Sequence changes in a minibinder designed against carbon monoxide dehydrogenase

The target was carbon monoxide dehydrogenase from Ktedonobacterales, possibly a single domain of it.

Target sequence: MEIKGSQKFKAPQLQVFQALLNPAILKESVPGCSSAEYAEVPWATGRHIKLVISLNIPGFPSGAYTVFVKPEEVVEPTHLVLASTPSSALGSINARCAVDLSHDGEQTIINYVTDAQLEGKLASTPEFIIKGAVKSVLDHFFKNLEKHI

Starting binder sequence: GNNSSEEEQREFIRDFARGVGDAYAEAAEGEDYEEMARILRERVNEFKELLQEEKEEDFENNAVILILILLLQAAKGFLEYLIEREEEEENQ

Modelled complex:
Amino acid sequence: MEIKGSQKFKAPQLQVFQALLNPAILKESVPGCSSAEYAEVPWATGRHIKLVISLNIPGFPSGAYTVFVKPEEVVEPTHLVLASTPSSALGSINARCAVDLSHDGEQTIINYVTDAQLEGKLASTPEFIIKGAVKSVLDHFFKNLEKHI
Amino acid sequence: GNNSSEEEQREFIRDFARGVGDAYAEAAEGEDYEEMARILRERVNEFKELLQEEKEEDFENNAVILILILLLQAAKGFLEYLIEREEEEENQ
């Protein structure tokens, strides 16, 4: 399924593009993120962005969650894909967010299309729940990103 | 010390839940909201059961658990939106 969105930025297109790949800016843009850095992982080639998310959600154990995001299909300054494929005994998620940048003469425009596929015990999740969660996370991220450029 | 950090996390959770409700209101115009609420209640219960089945050691650094928690919050957020909308209609 696809989740689409858009965000406008007053910053120049190259600056916006580079921010998406800058761990220091990502750390400030991702809610609850306490650490962001490039890292290599033993199960894949190429550098990943390692995010540590520390959220204290009522009713759940306090914890830190590690999320790896790999930039793919990078065409500076117009296009990239951010991909993540976490897996556990509970199930797996394959998420790919394609980000396209353009400029209308006054603002940089990001258009994104995210595809998410859930497997295992999560596979029966209704699409409207997934769409809502993904849309809200991405809208929050890009809105915060705009504040830090 | 860290009250501002804790308040920022609480604000995110509230904004996340409301954003889910707003997104569904726009995308699901004309849907059967009573049936959606029934499905949401069932999914909230299922997500809670899945989280209870996992041992604490499986939670550590587990992005799938984070995603399950966010899906649970999304379902709860939409339920809250539906309840607020119903209350507003009754008060008019």

All structures and outcomes were computed rather than measured, with each change judged by how a prediction model rated the interface.

Trial 1. Swapping Tyr24Phe and Asn62Leu into the starting binder, the first template, sharply decreased predicted affinity. Tyr24, in helix 1, had hydrogen-bonded to the backbone of target Phe128, Ile129 and Gly132, while Asn62 only grazed the target. Losing the tyrosine hydroxyl may have mattered, but the variant had no reliable pose to inspect.

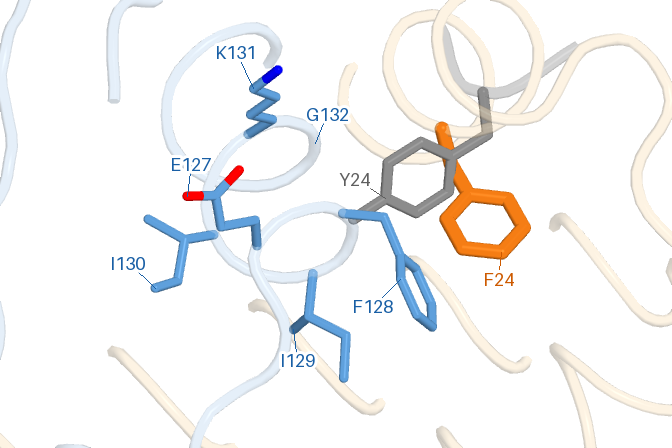
Tyr24Phe, overlaid on the template's pose near target Phe128, Ile129 and Gly132, with the old side chain gray, the new one orange and target residues blue. The close-ups each come from a single predicted structure, whose polar contacts are dashed; a bond that most other predictions lack is treated as absent in the text.

Trial 2. With Gln9Ile, Phe16Met, Val20Leu and Glu46Phe, predicted affinity decreased steeply. No dependable complex emerged. Gln9 had hydrogen-bonded to the backbone of target Ser54 and Asn56, which an isoleucine side chain cannot do. Phe16 and Val20 had lain against the target helix carrying Gly132 to Val137, so several contacts were altered at once.

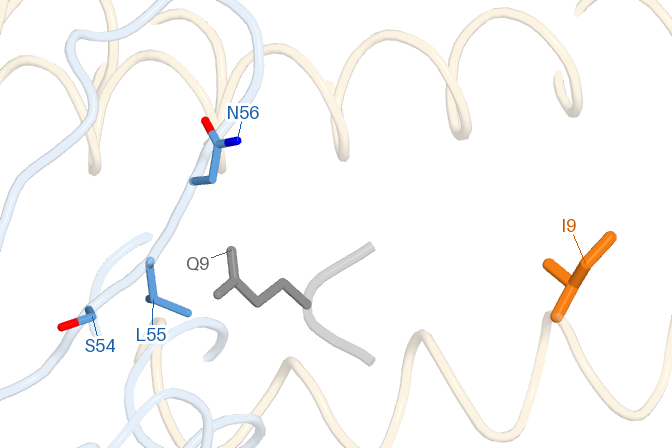
Gln9Ile, overlaid on the template's pose beside target Ser54, Leu55 and Asn56.

Trial 3. Leu66Asp and Leu72Met brought a large decrease in predicted affinity. In helix 3, Leu66 had rested on target Ile53 and Tyr65, and Leu72 on target Phe60. A carboxylate on that hydrophobic surface was probably costly, although the variant could not be placed with confidence.

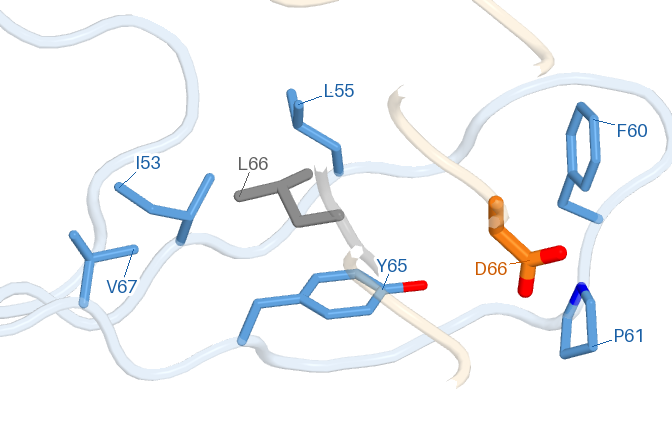
Leu66Asp, overlaid on the template's pose near target Ile53 and Tyr65.

Trial 4. Arg43Glu and Asn62Ser increased predicted affinity, and this variant became the template. Arg43, in helix 2, had touched target Pro126 and Ile129; glutamate kept only Pro126. Ser62 remained peripheral, near target Tyr65, Thr66 and Ser88. A negative charge may have suited the neighbourhood of target Lys121, but the contacts offered no clear explanation.

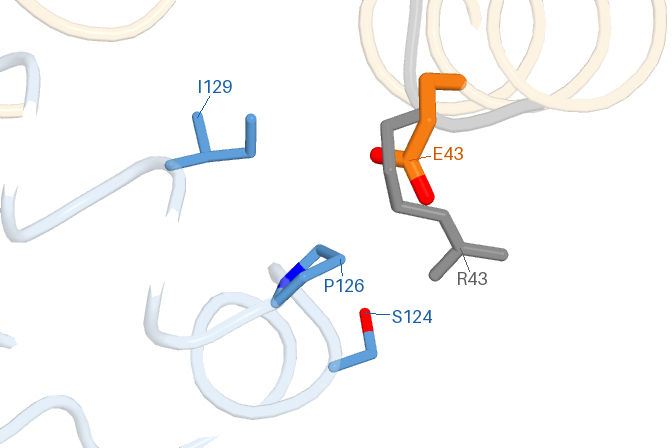
Arg43Glu beside target Ser124, Pro126 and Ile129.

Trial 5. After Ala23Gly and Ile65Val, predicted affinity decreased greatly. Position 23 had no lasting contact in either form, and the smaller Val65 still met target Tyr65. Binder Glu43 and Glu46 gained salt bridges to target Lys121, but Val64 lost target Ser88 and Ile67 lost target Ile93. Helix 3 may have sat less snugly, or glycine may have destabilised helix 1.

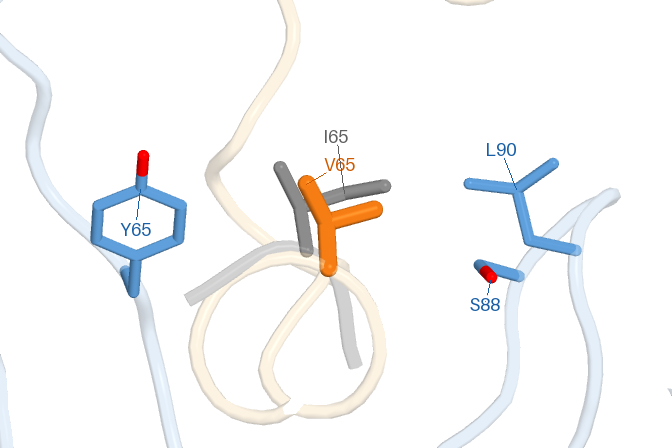
Ile65Val near target Tyr65, Ser88 and Leu90.

Trial 6. Phe16Arg with Ile69Phe decreased predicted affinity severely. Phe16 had covered target Ala133, Ser136 and Val137, and Ile69 had met target Ile57. No credible pose resulted; arginine's charge may have been unwelcome on a largely nonpolar patch, or the added ring too bulky.

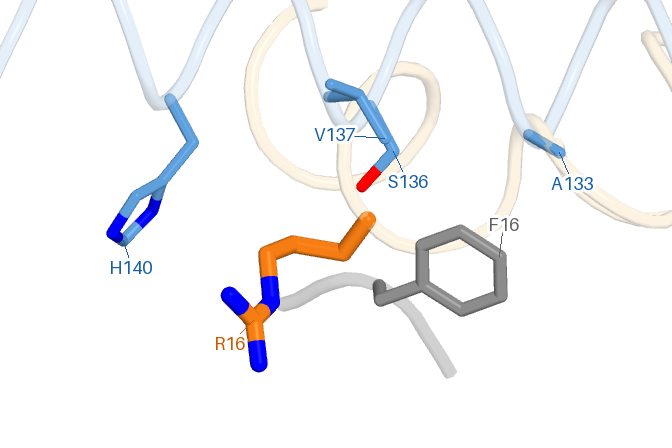
Phe16Arg, overlaid on the template's pose near target Ala133, Ser136 and Val137.

Trial 7. Combining Phe12Leu and Leu51Gln caused a large decrease in predicted affinity and left the pose uncertain. Phe12 had contacted target Pro31, Leu55 and His140, while Leu51, in helix 2, had leaned on target Phe60. Polar glutamine was plausibly a poorer partner for that ring, though neither swap was tested alone.

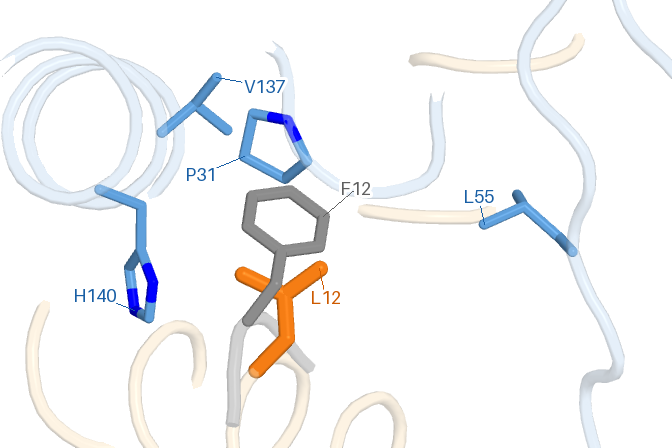
Phe12Leu near target Pro31, Leu55 and His140.

Trial 8. Asn3His, Gln9Val, Phe16Tyr and Gly19Leu, all in helix 1, decreased predicted affinity substantially. The model found no convincing arrangement. Valine could not replace the hydrogen bond from Gln9 to the backbone of target Asn56. The hydroxyl at position 16 and the leucine at 19 may also have crowded target Ser136.

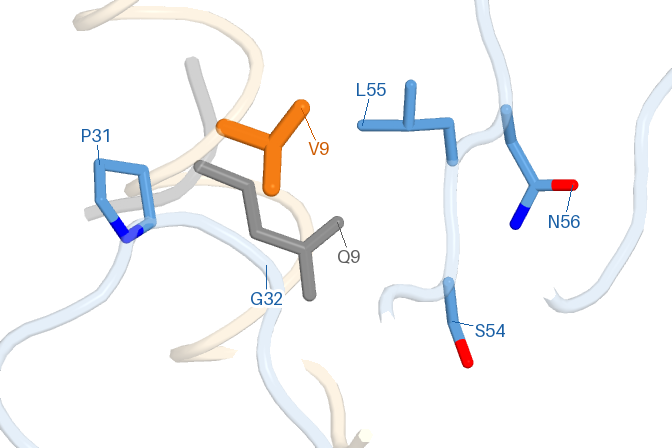
Gln9Val beside target Ser54, Leu55 and Asn56.

Trial 9. The swaps Ser4Val, Glu46Trp, Val64Pro and Leu68Ile produced a steep decrease in predicted affinity, with no reliable pose. Of the four, only Val64 had made firm contact, against the target loop of Pro86, Ser87 and Ser88. Proline lacks a backbone amide hydrogen and might have distorted this early part of helix 3.

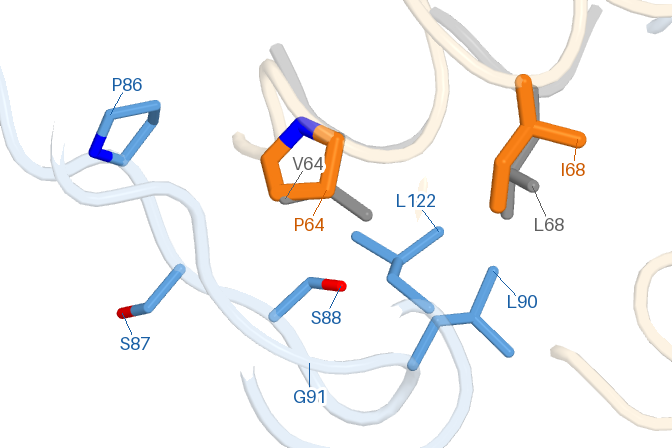
Val64Pro and Leu68Ile near target Pro86, Ser87, Ser88, Leu90 and Leu122.

Trial 10. With Glu43Leu, Glu57Asp, Ser62Phe and Ile65Thr, predicted affinity decreased markedly. The complex was too uncertain to interpret. The swaps removed the charge beside target Pro126, put a bulky ring at the marginal position 62, and made binder residue 65 smaller and more polar against target Tyr65. Any of these could have contributed.

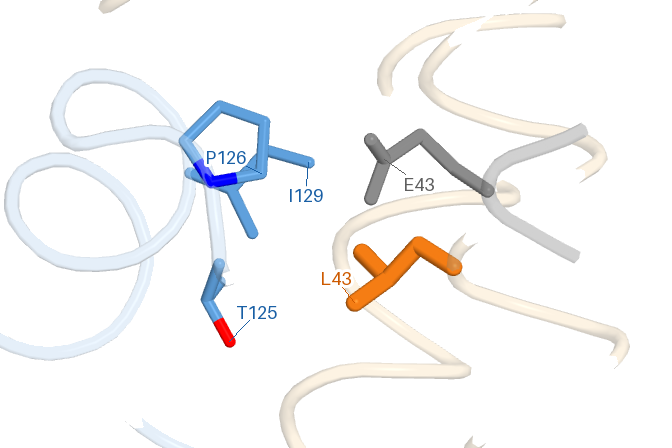
Glu43Leu near target Thr125, Pro126 and Ile129.

Trial 11. Phe12Leu together with Tyr24Phe greatly decreased predicted affinity. Phe12 had contacted target Pro31, Leu55 and His140, but in this template Tyr24 merely brushed target Phe128. Its earlier hydrogen bonds were already absent, so their loss could not explain the result, and no trustworthy pose was obtained.

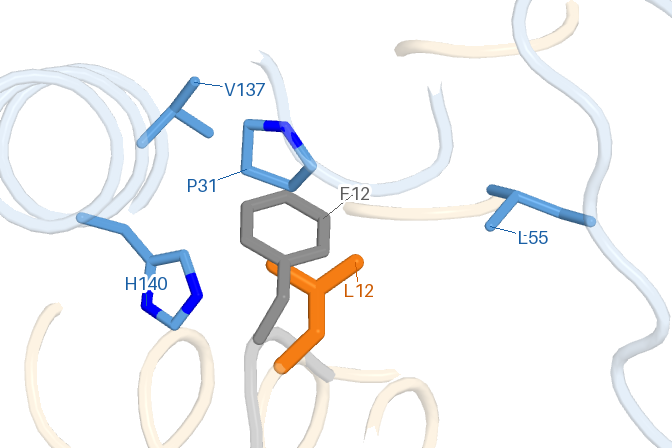
Phe12Leu beside target Pro31, Leu55, Val137 and His140.

Trial 12. Phe12Leu, Asn61Gly, Ile67Thr and Leu72Tyr increased predicted affinity, and all four entered the template. Leu12 kept target His140 but exchanged Pro31 and Leu55 for Ser136 and Val137. The backbone hydrogen bond of loop residue 61 moved from target Thr66 to Ser87. Thr67 retained target Ile93, and Tyr72 offered an aromatic partner to target Phe60. Binder Glu43 also gained a salt bridge to target Lys121, and Glu8 a hydrogen bond to target Asn144. Since Phe12Leu had twice accompanied decreases, its effect may have depended on the other swaps.

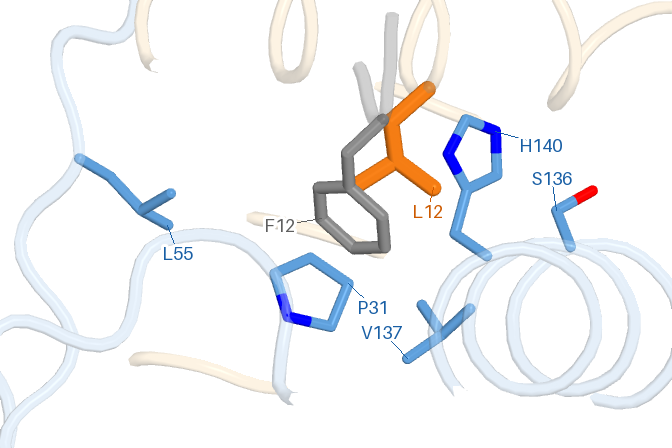
Phe12Leu among target Pro31, Leu55, Ser136, Val137 and His140.

Trial 13. Following Glu11Ala, Val20Leu, Ala23Gly and Tyr24Phe, predicted affinity decreased. Ala11 lost the contact with target His140, and positions 20 and 23 left target Phe128, although Phe24 stayed against it. Binder Leu12 also lost target Ser136 and Val137. Helix 1 appeared to have shifted, and new contacts from binder Ala27 and Met36 to target Phe128 seemingly did not compensate.

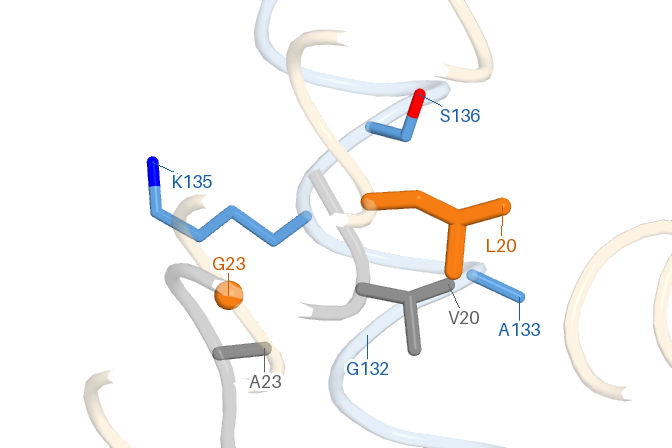
Val20Leu and Ala23Gly near target Gly132, Ala133, Lys135 and Ser136, with the old binder overlaid on the new pose.

Trial 14. Ser62Tyr and Leu66Met led to a large decrease in predicted affinity. Binder Ser62 had by then settled against target Tyr65 and Thr66, hydrogen-bonding to the latter's backbone, and Leu66 still lay on target Ile53 and Tyr65. No pose was dependable, but leucine, phenylalanine and tyrosine at 62 had all accompanied decreases, suggesting limited room.

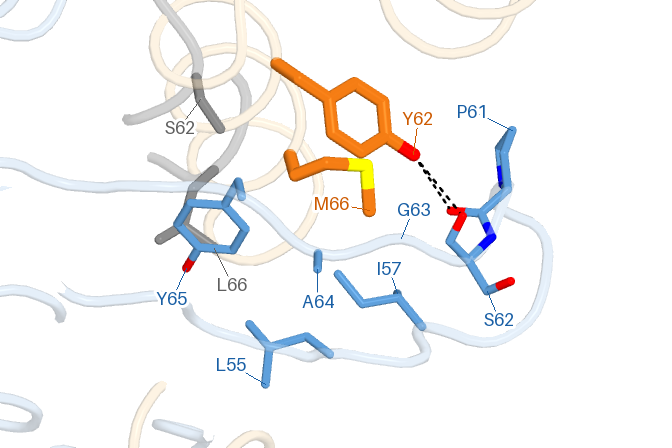
Leu66Met and Ser62Tyr near target Leu55, Ile57, Ala64 and Tyr65.

Trial 15. Val20Ala and Leu70Phe decreased predicted affinity sharply. Alanine gave up valine's contacts with target Phe128 and Ile129, while Phe70 only skimmed target Ala133. Binder Glu8, Gln9 and Glu11 lost contacts too, suggesting a displaced helix 1. Both larger and smaller residues at 20 had now left target Phe128, hinting that valine fitted best.

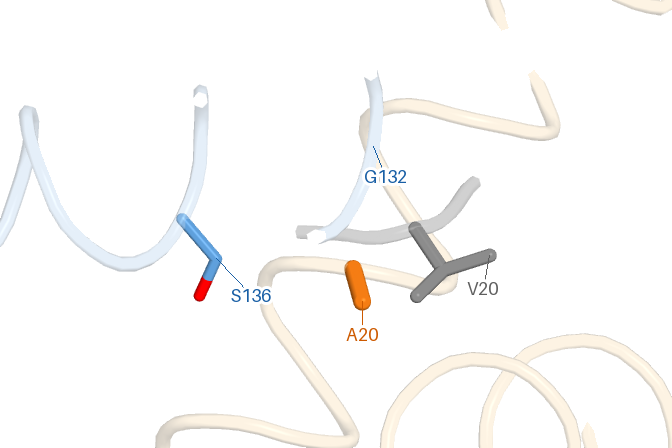
Val20Ala near target Gly132 and Ser136, with the old binder overlaid on the new pose.

Trial 16. With Ala23Gly and Tyr72Trp, the decrease in predicted affinity was large. Trp72 still met target Phe60, but Gly23 lost alanine's contact with target Phe128. This third decrease involving Gly23 was consistent with a weakened helix, although the bulkier tryptophan could also have been responsible.

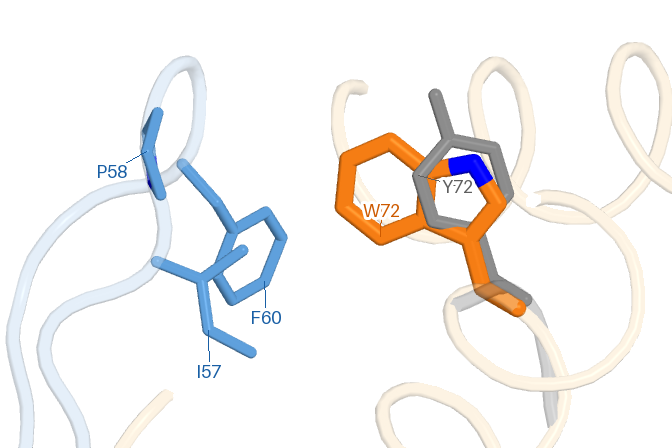
Tyr72Trp beside target Ile57, Pro58 and Phe60.

Trial 17. Phe16Met and Phe47Leu increased predicted affinity and were carried forward. Met16 preserved the contacts with target Ala133, Ser136 and Val137. Leu47 stayed on target Lys121 but released Thr125, to which binder Glu43 now hydrogen-bonded. The smaller leucine may have made room for this bond, though the two swaps were not separated. The acceptance of Met16 here suggested that other swaps had driven the decrease in trial 2.

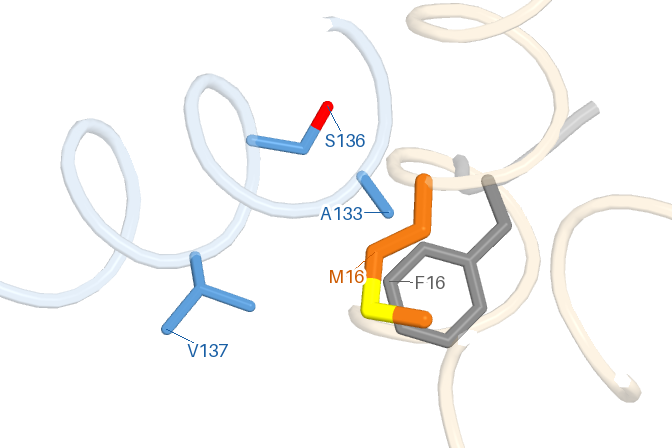
Phe16Met against target Ala133, Ser136 and Val137.

This last template was the best design overall, with a confidently modelled interface and a large increase in predicted affinity over the start. It carried Phe12Leu, Phe16Met, Arg43Glu, Phe47Leu, Asn61Gly, Asn62Ser, Ile67Thr and Leu72Tyr.

Final binder sequence: GNNSSEEEQRELIRDMARGVGDAYAEAAEGEDYEEMARILREEVNELKELLQEEKEEDFEGSAVILTLILLYQAAKGFLEYLIEREEEEENQ

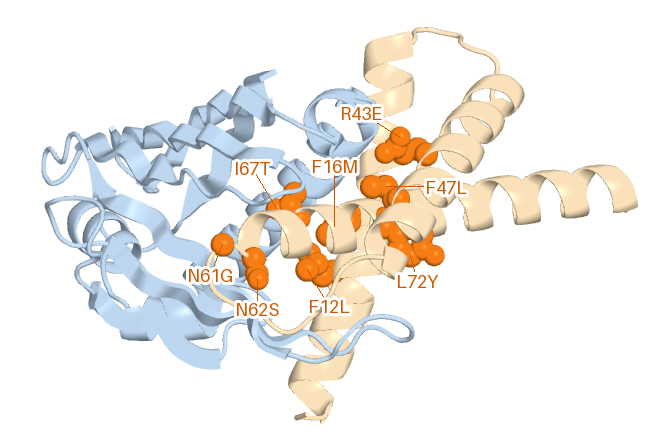
The final complex, with the target pale blue, the binder pale orange and side chains that differ from the start as orange spheres.

The predictions favored a largely hydrophobic interface with a few polar anchors, though swaps always came in groups and individual preferences remained inferences. In helix 1, binder Leu12, Met16, Val20, Ala23 and Tyr24 covered the target helix from Phe128 to His140, while Gln9 hydrogen-bonded to the backbone of target Asn56. Helix 2 supplied acidic residues at 43 and 46 for target Lys121, and leucines at 47, 50 and 51 for target Lys121, Leu90 and Phe60. In helix 3, aliphatic residues at 64, 65, 66 and 69 met the target's Pro86 loop, Ile53, Ile57 and Tyr65, with small Ser62 at the edge and Tyr72 against target Phe60.

The modelled outcomes argued against charge at binder positions 16 and 66, bulk at 62, glycine at 23 and proline at 64. They also discouraged resizing Val20, shrinking Ile65, or replacing Gln9, Tyr24 or Glu46 with nonpolar residues.